# Reading a Nanobody Interface on a WGR Domain

## The Target and Its Site

The target is a WGR domain protein from Planctomycetia. WGR domains are best known from DNA-repair enzymes such as PARP1, where they help to bind DNA. The binder is a nanobody, a single antibody domain that grips mainly through three loops, CDR1 to CDR3. Both chains are numbered sequentially from their first residue, not by an antibody scheme.

Target sequence: MENLIRLAFEAHSIELNRHRHYEITVGRDLFDDWTVAIRYGRVGAGGQAQRWAAKQTADVKRLVSERLRRRLTAKKRIGCPYRLVMLDSAPGLDAAAWLPRELMARFF

Starting nanobody sequence: QVQLQESGGGLVQPGGSLRLSCSASGSTSSIDTMGWYRQALGKQRELVANIASDGLTYYIDSVKGRFTISRDNAKNMVYLQMNSLKPEDTAVYFCNADVFDEDGDFDEVQYWGQGTQVTVSS

In silico complex, binder last:
């Protein structure tokens, strides 16, 4: 098992009482499949998790892009925007090859 | 899906009290924050109070000290105790729950009850 990329986001509103986290982890499993784990919930709580595996990197990149795009509409949907609070990648990995540059720029 | 059912509204004199209840059913594990909004005739719906699963509360200034929100996570219930009621509290009160929408679903991220009328009048 190897974690290759980890992204974490937070969205906060005092009035709406929203304090959310959203985490994406891309890695490899014991069967050499590409994996995506998504964890989310209220900051400070256990939350929920979902996992996917795929043979092709294109499927992983597409899933990650779709979930990133949904985070960009958060202000309209849930009243507060997500901000990137962590980006960590394996040494030597080109994170830009996995994360759409145009999307990531909108979180900085 | 989440369904919300309110109860406890009615007619009360100024200075009186009412307790609103809201029951949530369906996909309740996806609920983050529950609360109450109100809408007076001819006005926009406004937040009154909310409470998160960890017990953190928020109140608008006009109800602080008079209203108390509470939540029973095991029963998926939220309550609004309304004391020292004033005519300006007259409105339809709506229960609200927001949900996590992690799957990219473009359906509702919030759910609403049908509303319960609160009337404060002599």
């Amino acid at each position: 098992m190897e974690n290759l990329i980890r992204l974490a986001f937070e969205a906060h509103s005092i009035e709406l009482n929203r304090h959310r986290h959203y985490e994406i982890t891309v890695g490899r499993d014991l069967f050499d499949d590409w994996t995506v784990a998504i964890r989310y919930g209220r900051v400070g709580a256990g939350g929920q998790a979902q996992r996917w595996a795929a043979k092709q990197t294109a499927d992983v990149k597409r899933l990650v892009s779709e979930r990133l795009r949904r985070r960009l509409t958060a202000k309209k949907r849930i009243g507060c925007p997500y901000r990137l609070v962590m980006l960590d990648s394996a040494p030597g990995l080109d994170a830009a090859a996995w994360l759409p540059r145009e999307l990531m720029a909108r979180f900085f | 899906q989440v369904q919300l059912q309110e109860s406890g509204g009615g007619l009360v004199q100024p200075g009186g009290s009412l307790r609103l209840s809201c029951s949530a059913s369906g996909s309740t594990s996806s609920i983050d924050t529950m609360g109450w909004y109100r809408q007076a005739l001819g006005k926009q719906r406004e937040l009154v109070a909310n409470i998160a699963s960890d017990g953190l509360t928020y109140y608008i200034d006009s109800v602080k000290g008079r209203f108390t929100i509470s939540r029973d996570n095991a029963k998926n219930m939220v309550y609004l105790q309304m004391n020292s009621l004033k005519p300006e509290d007259t409105a339809v009160y709506f229960c609200n729950a927001d949900v996590f929408d992690e799957d990219g679903d473009f359906d509702e991220v919030q759910y609403w009850g049908q509303g319960t009328q609160v009337t404060v009048s002599s």

The site is rich in positive charge. Arg18, Arg20 and Arg42 lie on its strands, and Arg67, Arg70, Arg71 and Arg77 on its helices. Between them are Asn17, the aromatic Tyr22 and Tyr40, and a loop from Val43 to Gly46.

Structures and binding effects alike come from computer prediction, not from laboratory tests. Each candidate changes the best design so far, called the template.

## I51S and D101E

The I51S and D101E variant is predicted to bind the target far less avidly than the template, which stays as it is. In the template, Ile51 in CDR2 only grazes the target's Asn17, while Asp101 in CDR3 forms a salt bridge with Arg70. The model places neither new side chain reliably. Glutamate keeps the charge but is longer, so it may not fit where aspartate does; the two changes cannot be separated.

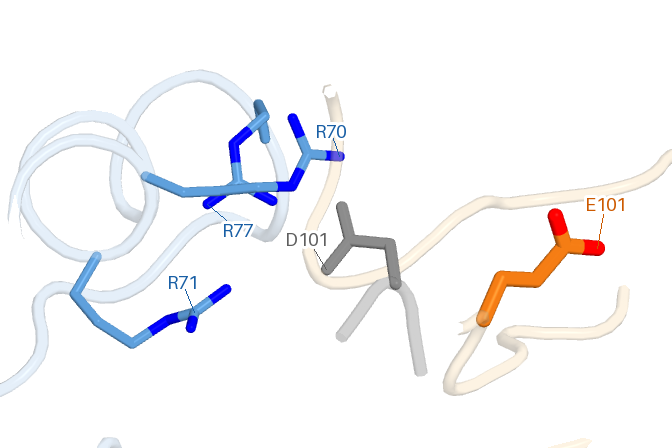
D101E near the target's Arg70, Arg71 and Arg77, with the old side chain in gray, the new one in orange and target residues in blue; the variant is laid onto the earlier design's pose. In every panel, a dashed line is a polar contact in that particular model; only those that persist from model to model count as bonds in the text.

## D98Q and F100Y

Binder with D98Q and F100Y: by prediction, a much weaker hit than the template, which is kept. Both positions are in CDR3. Asp98 makes salt bridges with the target's Arg18 and Arg20; Gln98 keeps only a hydrogen bond and contact with Arg18. Tyr100 gains a hydrogen bond to the backbone of Arg42 but loses Phe100's contact with Tyr40. The loss of negative charge at 98 is a plausible cause, though F100Y may share it.

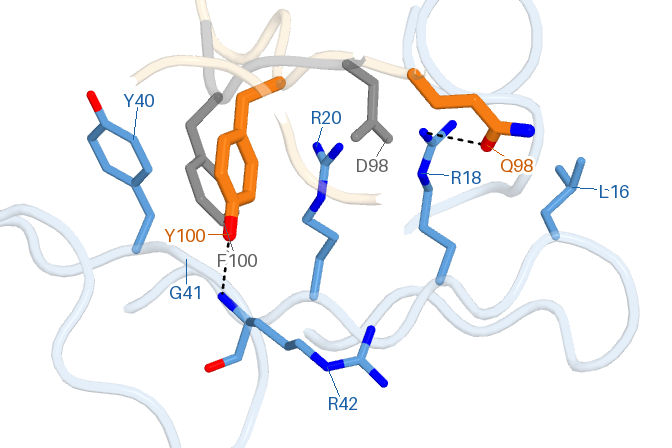
D98Q and F100Y beside the target's Arg18, Arg20, Tyr40 and Arg42.

## D32M and F100Y

Here's the takeaway for D32M and F100Y: predicted binding deteriorates sharply, and the template stands. Asp32 in CDR1 forms salt bridges with the target's Arg20 and Arg42, and Phe100 lies against Arg20, Tyr40, Gly41 and Arg42. Neither replacement has a dependable modelled position. Methionine carries no charge to offer the arginines, which probably hurts, but F100Y is present here too.

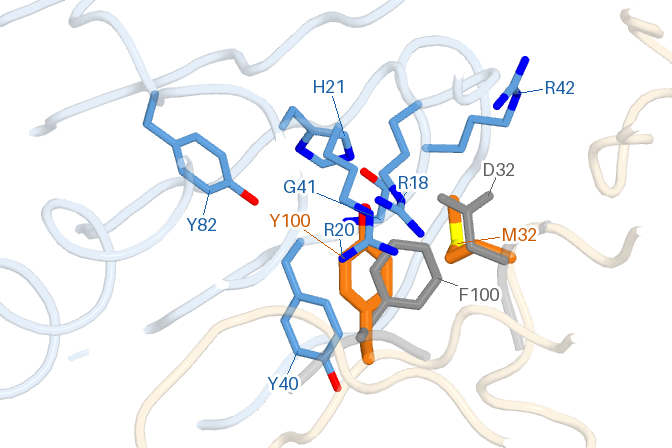
D32M and F100Y near the target's Arg20, Tyr40 and Arg42, with the variant laid onto the earlier design's pose.

## F100I and E102P

If we introduce F100I and E102P, what we will see, according to the model, is tighter binding. This candidate becomes the new template. In CDR3, Ile100 keeps Phe100's contacts with the target's Arg20, Tyr40 and Gly41, giving up only Arg42. Pro102 still touches Tyr22 and Tyr40, as Glu102 did, and its backbone gains a hydrogen bond to Arg71. Nearby, Asp103 now reaches Tyr22, while Asp32 loses its salt bridge with Arg20. Nonpolar side chains probably suit the tyrosine surface, but the gain belongs to the pair.

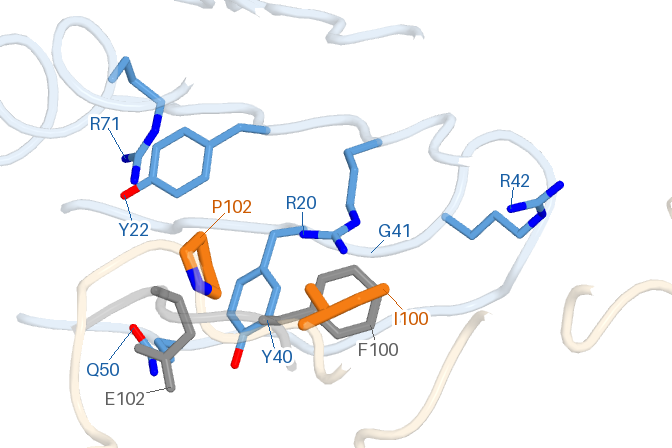
F100I and E102P beside the target's Arg20, Tyr22, Tyr40 and Arg71.

## L56Y and D98Y

The L56Y and D98Y variant is likely, by prediction, to bind the target far less avidly than the template, so it is not carried forward. In CDR2, residue 56 keeps its backbone hydrogen bond to the target's Asn17. In CDR3, Tyr98 rests against Arg18 but has no charge to replace Asp98's salt bridges with Arg18 and Arg20. The pose also shifts, and Asp32 loses its salt bridge with Arg42. New contacts from Pro102, Gly104 and Asp105 evidently do not compensate.

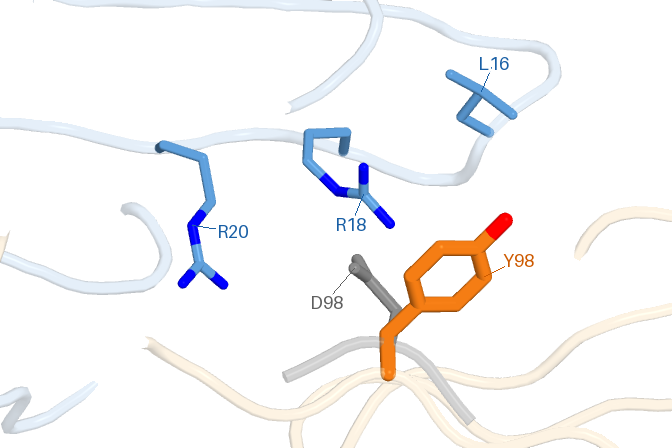
D98Y beside the target's Leu16, Arg18 and Arg20.

## T33Q and L56Q

Binder with T33Q and L56Q: a weaker predicted hit than the template, which remains in place. Thr33 in CDR1 touches the target's Asn17 and hydrogen-bonds to its backbone; Gln33 bonds to the backbone of Leu16 instead. Residue 56 again keeps its backbone bond to Asn17. Elsewhere, Asn50 loses its hydrogen bond to the backbone of Glu15. The larger glutamine at 33 may disturb this close-fitting region, although L56Q cannot be excluded as a contributor.

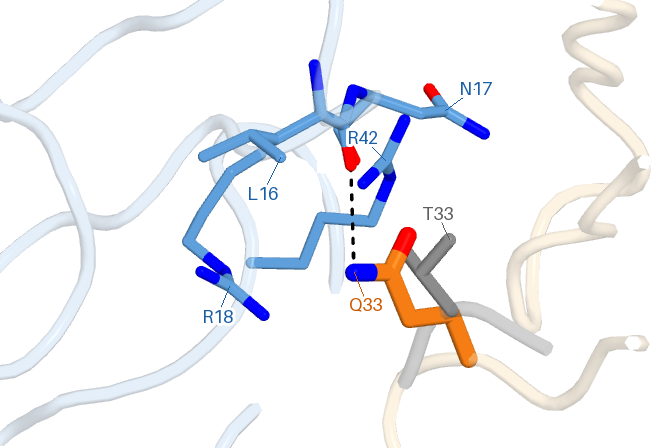
T33Q near the target's Leu16, Asn17, Arg18 and Arg42.

## N50R

Here's the takeaway for N50R: binding deteriorates badly in the prediction, and the template is retained. Asn50 in CDR2 hydrogen-bonds with the target's Asn17 and with the backbone of Glu15. Arg50 has no reliably modelled contacts. With no other change present, the loss belongs to this substitution. A long, positive side chain is probably a poor match for a site already crowded with arginines.

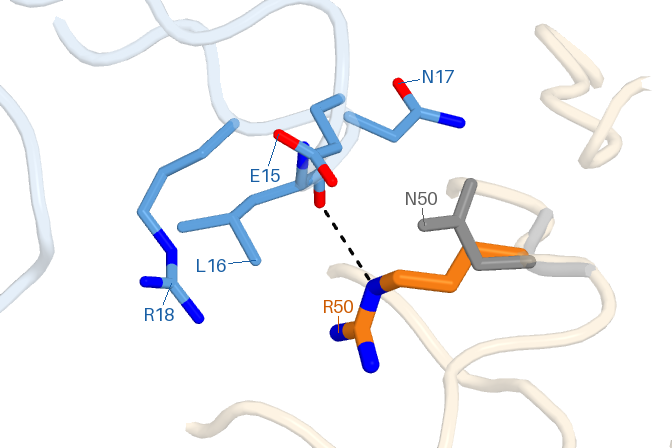
N50R near the target's Glu15, Leu16, Asn17 and Arg18.

## N50T and D98L

If we introduce N50T and D98L, what we will see is much looser predicted binding; the template does not change. Thr50 preserves the hydrogen bond with the target's Asn17 but not the one to the backbone of Glu15. Leu98 makes only slight contact with Arg18 and Arg20, where Asp98 forms salt bridges. Leucine cannot pair with positive charge, a likely part of the loss, but the share due to N50T is unknown.

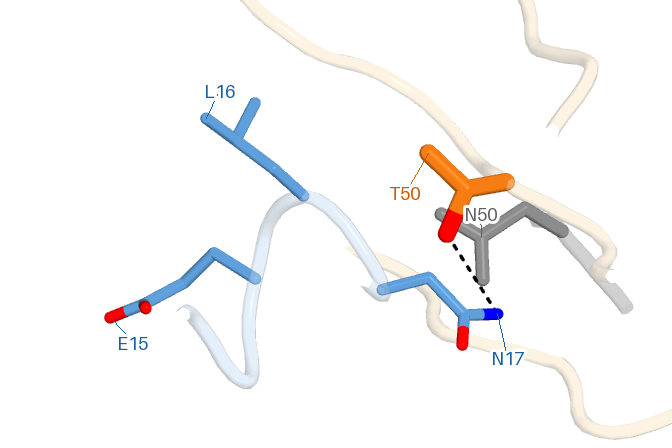
N50T beside the target's Glu15, Leu16 and Asn17.

## L56I

The L56I variant is predicted to bind the target about as well as the template, which is kept. The modelled contact at this CDR2 position is a hydrogen bond from the binder's backbone to the target's Asn17, and it survives the change. Leucine and isoleucine are also similar in size and polarity, so a steady result is reasonable.

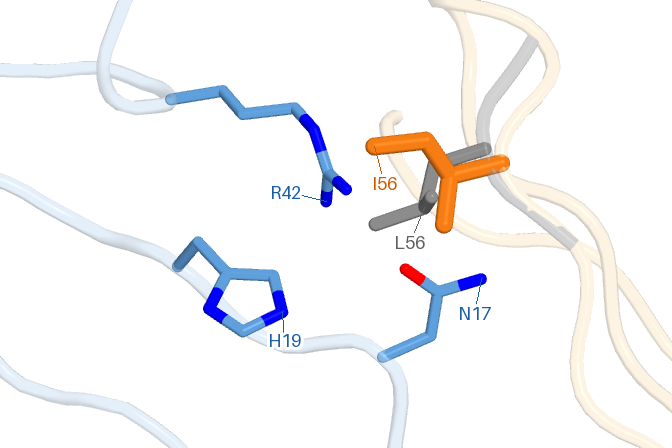
L56I near the target's Asn17, His19 and Arg42.

## D54E and V99E

Binder with D54E and V99E: a much weaker hit than the template, as predicted, and it is set aside. Asp54 in CDR2 forms a salt bridge with the target's Arg42, while Val99 in CDR3 makes slight contact with Arg20. Neither glutamate is placed with confidence. D54E retains the charge, so extra length could be a problem there, but V99E adds a new charge and may be equally responsible.

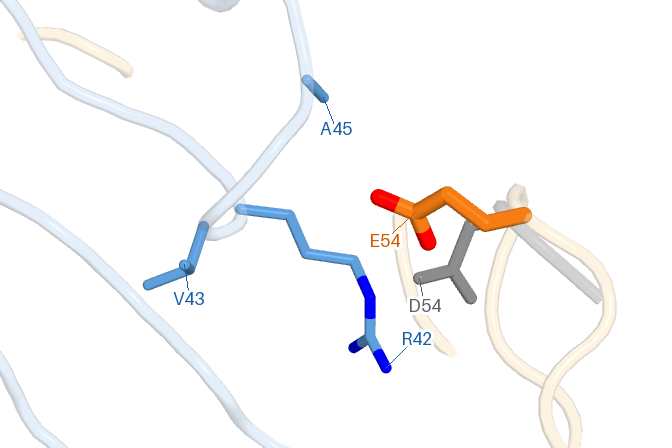
D54E near the target's Arg42, Val43 and Ala45, with the variant laid onto the earlier design's pose.

## T33V and I51V

Here's the takeaway for T33V and I51V: binding improves in the prediction, and the pair enters the template. Val33 stays against the target's Asn17 but gives up Thr33's hydrogen bond to its backbone. Val51 makes the same slight contact with Asn17 as Ile51. The contacts listed therefore do not explain the gain. A compact, nonpolar side chain may simply sit more comfortably at 33, though I51V could also contribute.

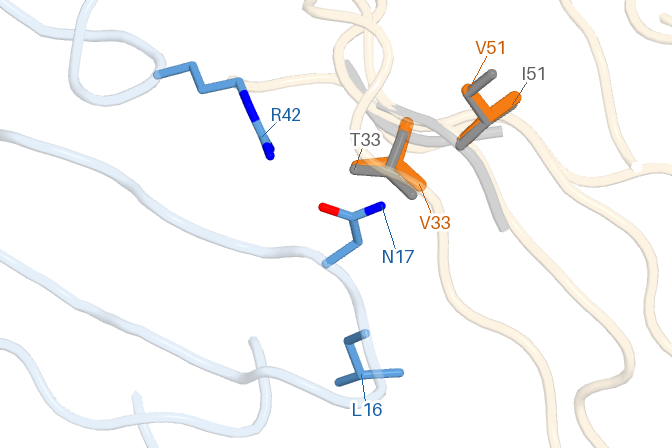
T33V and I51V near the target's Leu16, Asn17 and Arg42.

## D107E

If we introduce D107E, what we will see is steady binding, on the model's estimate, and the template is unchanged. Asp107 in CDR3 forms salt bridges with the target's Arg70, Arg71 and Arg77, yet Glu107 has no stable contact with the target at all. Apparently these salt bridges contribute little to the predicted affinity: a long list of contacts is not proof of importance.

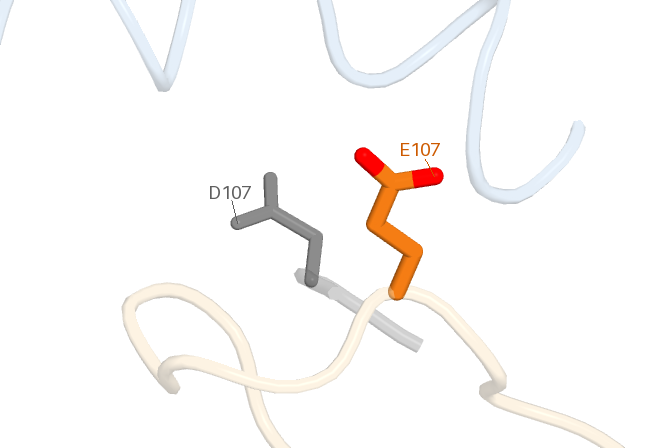
D107E, with the old binder laid onto the new pose; no target residue is close enough to be drawn.

## N50D

The N50D variant is likely, by prediction, to bind the target more avidly than the template, and it becomes the new one. Asp50 keeps the hydrogen bond with the target's Asn17, loses the one to the backbone of Glu15, and gains a salt bridge with Arg42. The pose shifts: Asp32 exchanges its own salt bridge with Arg42 for a hydrogen bond to that residue's backbone, and Val33 moves from Asn17 to Arg42. Negative charge beside an arginine is the likely advantage, and here the change stands alone.

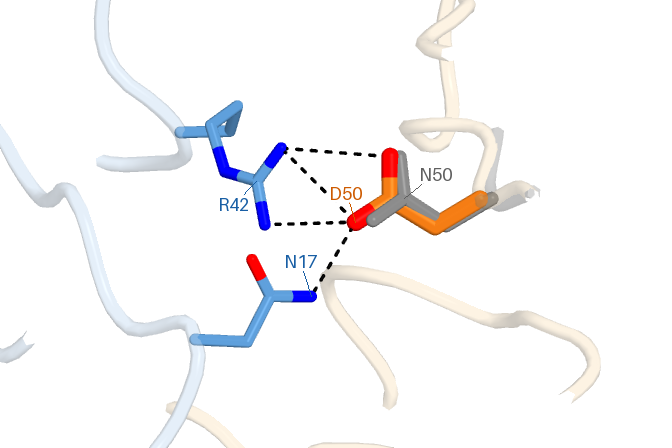
N50D beside the target's Asn17 and Arg42, with the old binder laid onto the new pose.

## D101L and E108N

Binder with D101L and E108N: a far weaker predicted hit than the template, which is retained. Both changes are in CDR3. Asp101 has only slight contact with the target's Arg70, and Leu101 has only slight contact with Tyr40. Glu108 forms salt bridges with Arg20 and Arg77; Asn108 keeps contact with Ile78 but loses both. The missing charge at 108 is a reasonable suspect, although the pose shifts and D101L is not tested alone.

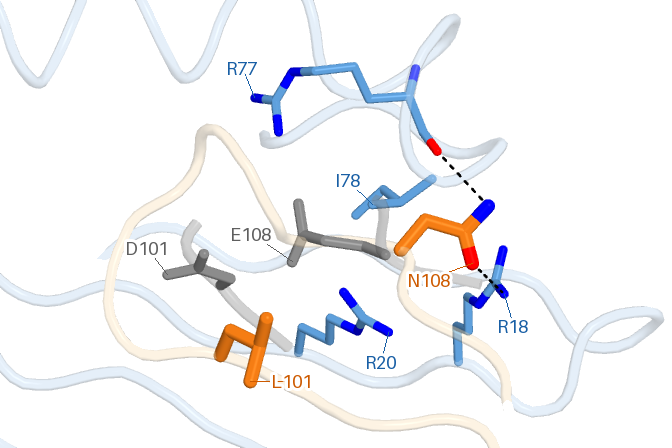
D101L and E108N near the target's Arg18, Arg20, Arg77 and Ile78.

## V33D

Here's the takeaway for V33D: predicted binding deteriorates sharply, and the template holds. Asp33 stays against the target's Arg42 and even adds a salt bridge with it, so the contacts do not explain the loss. One possibility is crowding of negative charge, since the binder's Asp32 and Asp50 also contact Arg42. As a single change, it shows that a new salt bridge need not be a net gain.

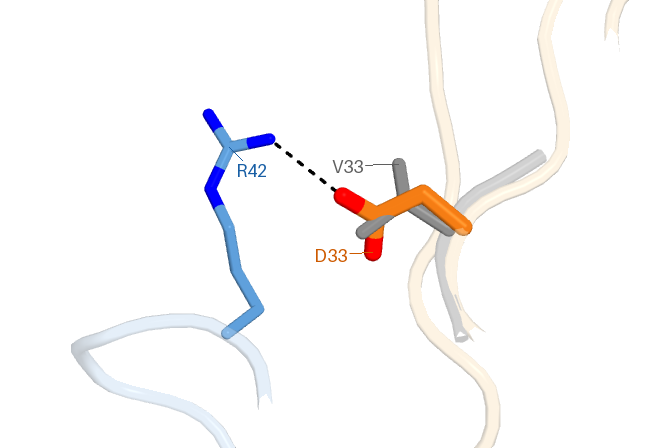
V33D beside the target's Arg42.

## D54G and D103N

If we introduce D54G and D103N, what we will see is looser binding, in the model's view, and the template stays. Asp54 touches the target's Ala45 and hydrogen-bonds to the backbone of Gly46; Gly54, with no side chain to offer, scarcely meets Ala45. Asp103 forms salt bridges with Arg67 and Arg71, whereas Asn103 has hydrogen bonds with Gln50 and Arg67. Both changes remove negative charge, a likely handicap here, but their effects cannot be divided.

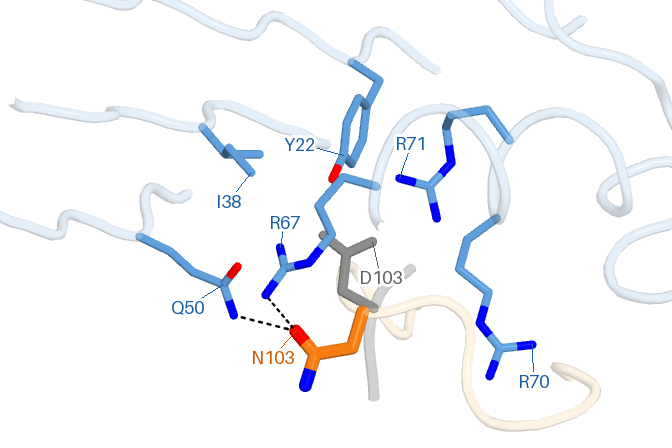
D103N near the target's Tyr22, Gln50, Arg67, Arg70 and Arg71.

## The Best Design

The best design carries T33V, N50D, I51V, F100I and E102P. It is predicted to bind far better than the starting nanobody, and its modelled interface is confident.

Final nanobody sequence: QVQLQESGGGLVQPGGSLRLSCSASGSTSSIDVMGWYRQALGKQRELVADVASDGLTYYIDSVKGRFTISRDNAKNMVYLQMNSLKPEDTAVYFCNADVIDPDGDFDEVQYWGQGTQVTVSS

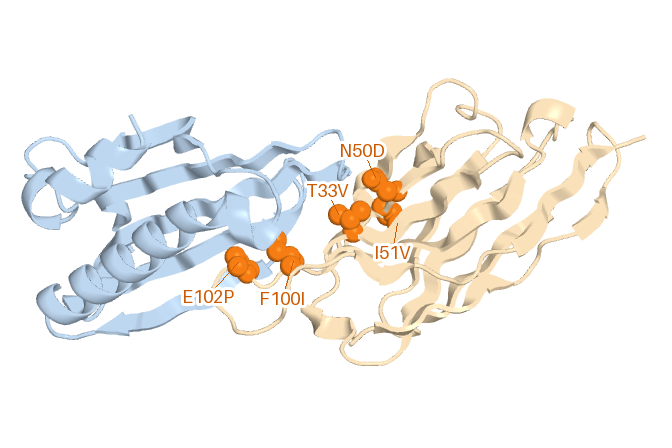
The whole final complex, with the target in pale blue, the binder in pale orange and the side chains that differ from the start as orange spheres.

## What This Target Wants from a Binder

The predictions favor negative charge placed precisely among the target's arginines. Aspartate at binder position 50 has the clearest support: alone it improves on asparagine, while arginine alone is far worse. Aspartate at 98 also looks important, since glutamine, tyrosine and leucine each accompany a large loss, though always with a second change. Asp32, Asp54, Asp103 and Glu108 are sensibly kept, on similarly shared evidence.

Charge is not welcome everywhere. Position 33 favors compact, nonpolar valine over aspartate, and the polar glutamine also does poorly there in company. Against Tyr22 and Tyr40, the predictions favor isoleucine at 100 and proline at 102, tested only together; tyrosine at 100 appears only in losing pairs.

Some positions are forgiving. Isoleucine replaces leucine at 56, and glutamate replaces aspartate at 107, with little predicted effect. The predictions therefore favor avoiding positive charge at 50, preserving the acids that face arginines, and judging any new salt bridge by its effect on the whole interface.